A minibinder against dTDP-Rha:alpha-D-GlcNAc-pyrophosphate polyprenol

The binder covers a helical surface of the target, rich in nonpolar side chains and edged with lysine and arginine, along with a neighbouring loop and its flanking strands. The target is the Enterobacterales protein listed as dTDP-Rha:alpha-D-GlcNAc-pyrophosphate polyprenol, and the binder has 94 residues in four helices. Every structure and outcome here is a model prediction, and experiments might show something different.

Target sequence: MHKKILVVIVTHNSSKYLGWALEPLLHNSECQVRIVDSGSSDTAYLNTLTRENEEIDIIFENNIGFAKANNRGLYDIINYDFVLFLNPDARIENDVLNVLLERIYEKKHSNVGIFSVPLIQYNFDEGNASNNYDSLGIYCDYLGRWKDIRCEINSTSLVNYEAICGAFMLCRVSALMQLKDSSGNIGFEESFFMYKEDIELSLRIKRKWQILMFHDLFAYHCRGWGGERKKNPYWSRLISAKNDMKIASKFKKRALPFSILKYLYVILIERNGRSE

Starting binder sequence: EKLKISEESIKRLVKLAFGDDPDEGKSPKEVLNRLLKYVEKVLKEEDEDDEDDEEDKKMLKRIAKILKRLIKNNFTLTFEDAEELEEIFERRDD

1. Q: Could lysine in place of Glu86, in the binder's fourth helix, boost affinity for the target? A: No, predicted binding stays about level. Both side chains lie against the target's Tyr265, which suggests that this contact cares little about their charge. The binder's Lys57 also reaches the target's Tyr142, to no evident benefit. The starting design remains the best so far.

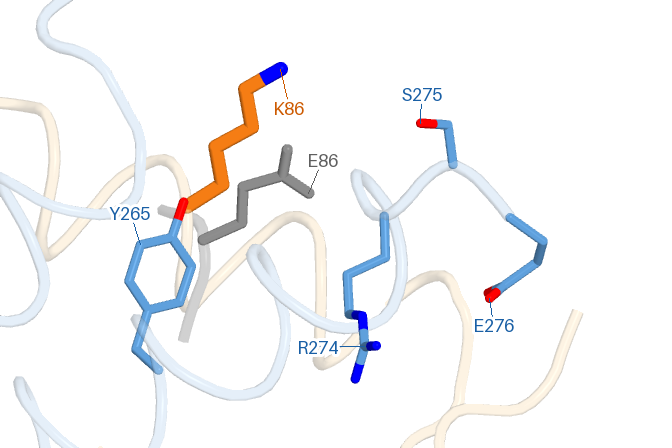
Lysine in place of Glu86 near the target's Tyr265, with the old side chain gray, the new one orange and target residues blue. In every panel, a dashed line is a polar contact in that particular model; some don't hold up in repeat predictions, and the text doesn't count them.

2. Q: Does leucine in place of Phe89, also in the fourth helix, favour binding or disfavour it? A: The prediction disfavours it. Phenylalanine rests among the target's Phe258, Leu261, Lys262 and Tyr265, while the leucine variant cannot be placed reliably on the target. The smaller side chain may give too little support in this version of the binder. Phe89 stays.

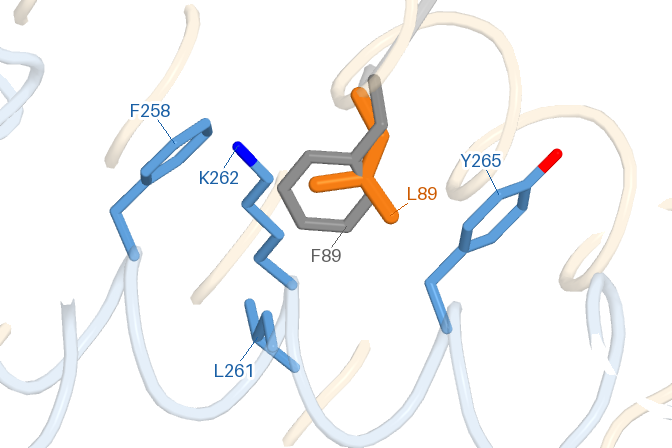
Leucine in place of Phe89, with the target's Phe258, Leu261, Lys262 and Tyr265.

3. Q: Should we expect tryptophan in place of Leu13, together with leucine in place of Ala17, to boost binding? A: No, expect a decline. In the first helix, Leu13 contacts the target's Met245, Tyr263 and Leu264, while Ala17 touches Ile260 and hydrogen-bonds through its backbone to Ser249. With both enlarged, the binder's position becomes uncertain. Crowding is plausible, though we cannot tell which mutation is responsible, and neither is kept.

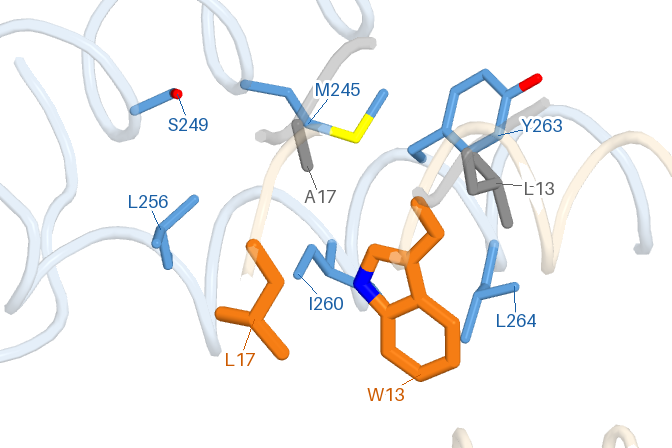
Tryptophan in place of Leu13 and leucine in place of Ala17, with target residues including Met245, Ser249, Ile260 and Tyr263.

4. Q: What does glutamine in place of Phe89 do to target engagement? A: Engagement is predicted to weaken. The ring's contacts with the target's Phe258, Leu261, Lys262 and Tyr265 give way to an arrangement too uncertain to interpret. A polar amide is probably a poor match for this largely nonpolar patch, and the mutation is dropped.

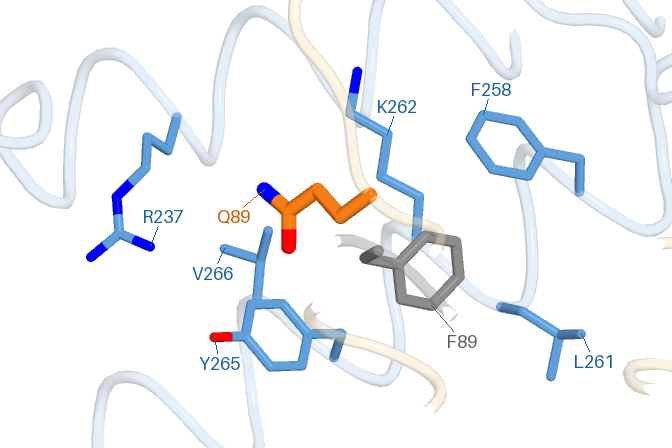
Glutamine in place of Phe89, with target residues including Phe258, Leu261, Lys262 and Tyr265.

5. Q: Does tyrosine in place of Asp56, combined with leucine in place of Phe89, damage binding? A: It doesn't; predicted binding improves. Asp56, in the third helix, forms a salt bridge with the target's Arg145 but sits close to the like-charged Asp141. Tyrosine instead lies against the target's Arg254 and hydrogen-bonds to its backbone, while Leu89 keeps the partners that phenylalanine had. The binder shifts, loosening some contacts and bringing its Asp53 into a salt bridge with Arg254 and its Glu55 against Tyr142. Since leucine alone fares worse in round 2, the tyrosine appears to make the difference, although it is never tried with Phe89. Both mutations are carried forward.

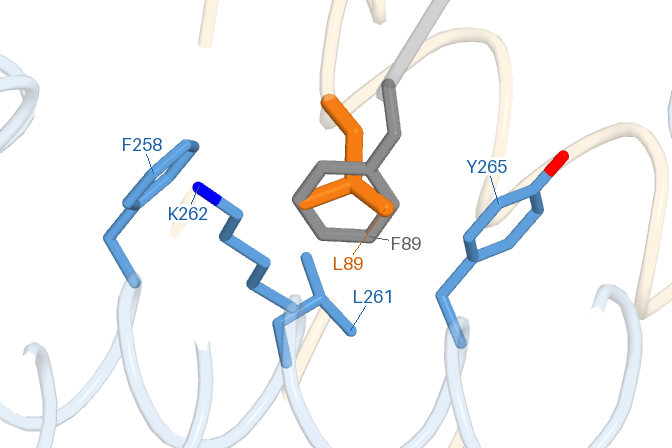
Leucine in place of Phe89, one of this round's two mutations, with the target's Phe258, Leu261, Lys262 and Tyr265.

6. Q: Where does a variant with tyrosine in place of Ile5 stand relative to the best design so far? A: Behind it in predicted binding. Ile5, in the loop before the first helix, rests on the target's Leu268, and the tyrosine variant yields no dependable binding geometry. Perhaps a long ring with a polar tip fits less well than a compact aliphatic group. Ile5 is retained.

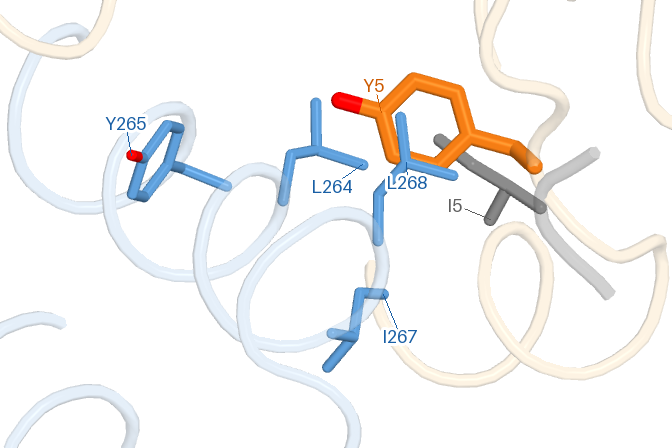
Tyrosine in place of Ile5, with the target's Leu264, Tyr265, Ile267 and Leu268.

7. Q: Could isoleucine in place of Leu85, in the fourth helix, raise affinity? A: Yes, the model expects it to. Leucine touches the target's Leu261, whereas isoleucine reaches both Leu261 and Tyr265, and the binder's neighbouring Glu86 gains a hydrogen bond to Tyr265. The two side chains are the same size, so the earlier branch of isoleucine presumably suits the shape of this surface. Ile85 joins the best design so far.

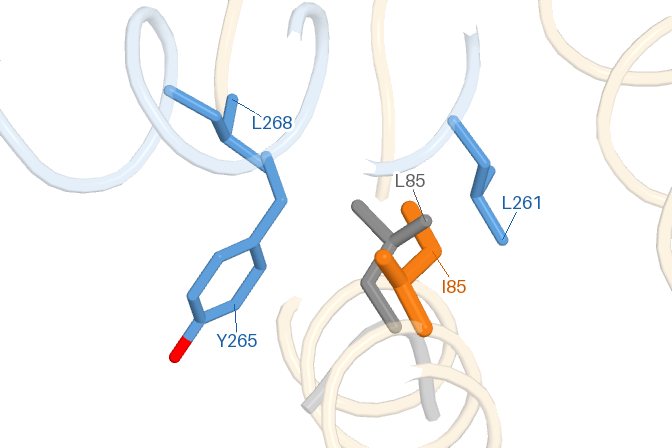
Isoleucine in place of Leu85, with the target's Leu261, Tyr265 and Leu268.

8. Q: Does phenylalanine in place of Leu67, in the third helix, favour binding or disfavour it? A: It favours binding, by prediction. Leucine only grazes the target's Leu264, but the ring spreads across Ile260, Leu261 and Leu264. It probably fills nonpolar space left open before. That seems to outweigh the contacts lost between the binder's Tyr38 and the target's Leu256, and between the binder's Leu89 and the target's Leu261. Phe67 is kept.

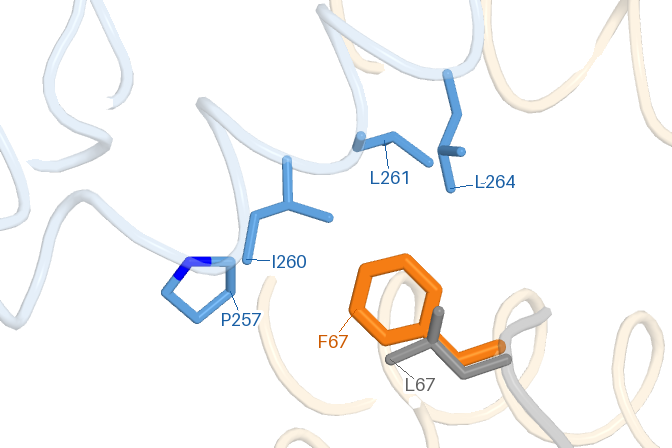
Phenylalanine in place of Leu67, with the target's Pro257, Ile260, Leu261 and Leu264.

9. Q: Should we expect glycine in place of Leu3, together with alanine in place of Leu16, to boost binding? A: No, expect little change. In the opening loop, glycine keeps only a trace of leucine's contact with the target's Leu268. In the first helix, alanine still touches the target's Met245 but no longer Lys242 or Lys246. The binder's Arg12 also ceases to sit near the like-charged Lys242, which might offset the lost packing, or those leucines may simply contribute little. Neither mutation is adopted.

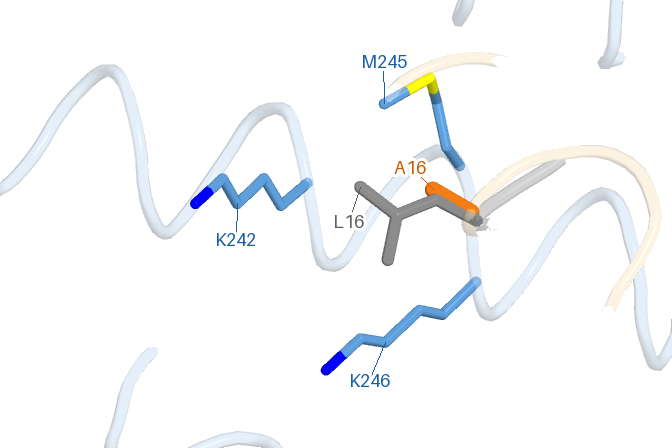
Alanine in place of Leu16, with the target's Lys242, Met245 and Lys246.

10. Q: What do glutamate in place of Arg12 and lysine in place of Glu86 together do to target engagement? A: Engagement is predicted to strengthen. Arg12, in the first helix, holds a positive charge near the target's Lys242, and glutamate turns that repulsion into a salt bridge. Lys86 lies against the target's Tyr265 as its predecessor did, and the binder's Asp93 gains contact with the target's Tyr142. The new charge pair is the likelier cause, given that Lys86 changes little in round 1, but Glu12 is not tested alone. Both go forward.

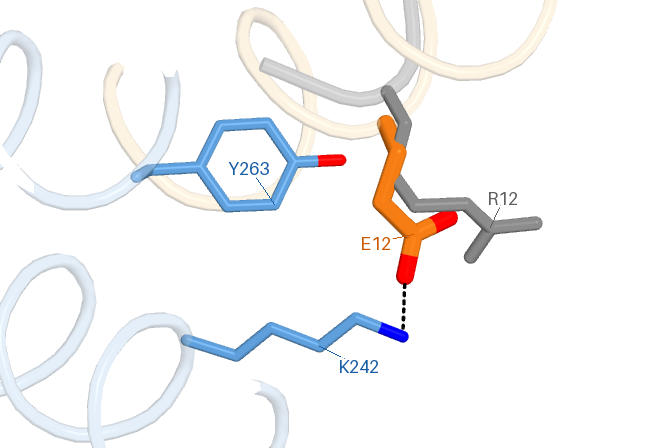
Glutamate in place of Arg12, with the target's Lys242 and Tyr263.

11. Q: Does tyrosine in place of Leu13, combined with aspartate in place of Leu89, damage binding? A: It does; predicted binding suffers. Tyr13 keeps leucine's contacts with the target's Ile260 and Tyr263 and adds Met245 and Leu264. Asp89 forms a salt bridge with the target's Lys262 but lets go of Leu261 and Tyr265, and the binder's Ile88 also loses Leu261. A charge in this nonpolar patch may cost more than the bridge returns, which would agree with round 4, though the tyrosine could share the blame. Both leucines stay.

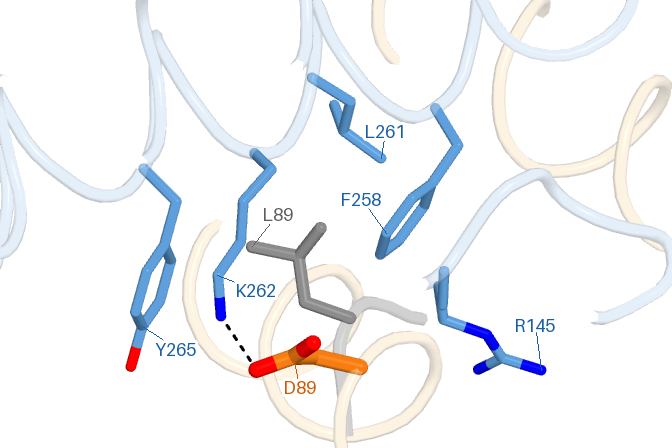
Aspartate in place of Leu89, with target residues including Phe258, Leu261, Lys262 and Tyr265.

12. Q: Where does a variant with methionine in place of Ala82 stand relative to the best design so far? A: About level with it in predicted binding. Alanine, in the fourth helix, just brushes the target's Tyr265, while the longer methionine reaches Ile269. Meanwhile the binder's Ile66 loses the target's Leu261, so gain and loss may cancel. Ala82 remains.

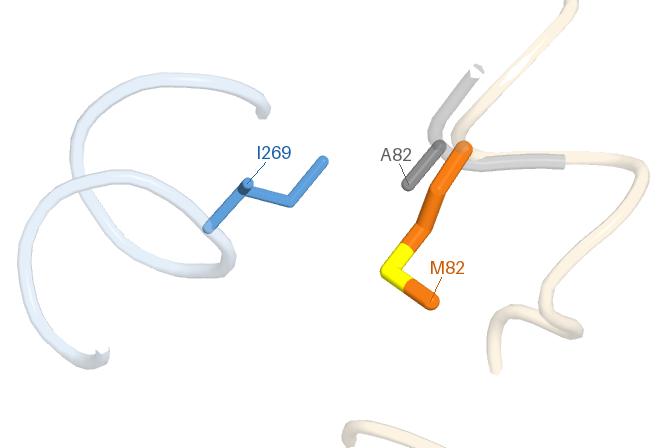
Methionine in place of Ala82, with the target's Ile269.

13. Q: Could glutamate in place of Asp93, in the binder's tail, boost affinity? A: No, computed binding holds roughly steady. Either acid forms a salt bridge with the target's Lys147 and sits near the like-charged Asp141. Glutamate trades contact with the target's Tyr142 for contact with Asp141, apparently leaving the balance of charges much as it was. Asp93 is retained.

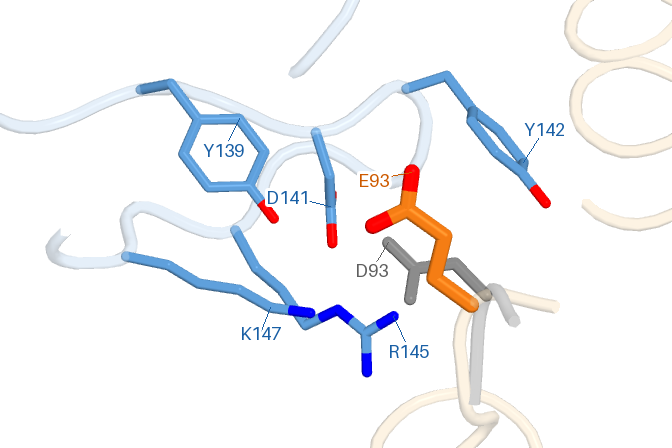
Glutamate in place of Asp93, with target residues including Asp141, Tyr142 and Lys147.

14. Q: Does tyrosine in place of Leu3 favour binding or disfavour it? A: Neither, the prediction suggests. Tyrosine preserves the contact with the target's Leu268 and extends to Ile269. With glycine also tolerated as part of round 9, this loop position seems to matter little, and Leu3 stays.

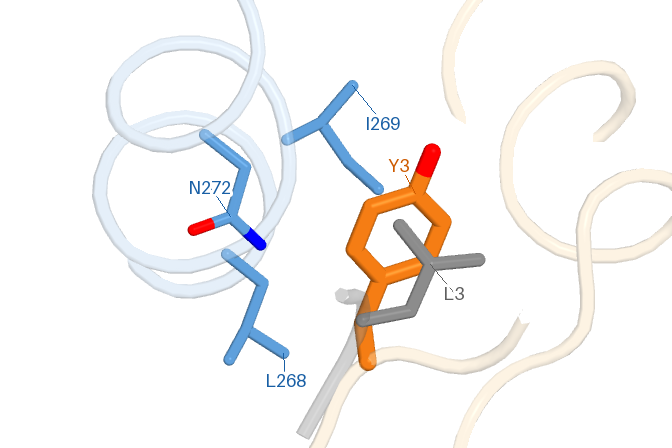
Tyrosine in place of Leu3, with the target's Leu268, Ile269 and Asn272.

The best design overall comes from round 10 and carries Glu12, Tyr56, Phe67, Ile85, Lys86 and Leu89. Its predicted binding is far better than that of the starting design, and its interface is modelled with confidence.

Final binder sequence: EKLKISEESIKELVKLAFGDDPDEGKSPKEVLNRLLKYVEKVLKEEDEDDEDDEEYKKMLKRIAKIFKRLIKNNFTLTFEDAEEIKEILERRDD

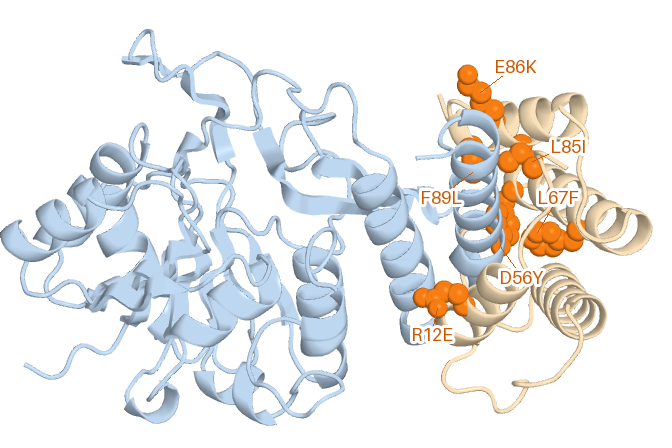
The whole final complex, with the target pale blue, the binder pale orange and side chains that differ from the start as orange spheres.

What, then, does this target want from a binder? The predictions favour well-fitted nonpolar side chains over its Phe258, Ile260, Leu261, Leu264 and Tyr265: on the binder, phenylalanine at 67, isoleucine at 85 and a hydrophobic residue at 89, where leucine serves when paired with Tyr56. Around that core, they favour this tyrosine reaching the backbone of the target's Arg254 and, less certainly, an acid at binder position 12 facing the target's Lys242.

They weigh against polar or charged residues at binder position 89, tyrosine at 5, and enlarging 13 and 17 together. The changes tried at binder positions 3, 16, 82 and 93, and at 86 alone, make little predicted difference, so an added contact or salt bridge is best judged by where it falls and what it displaces.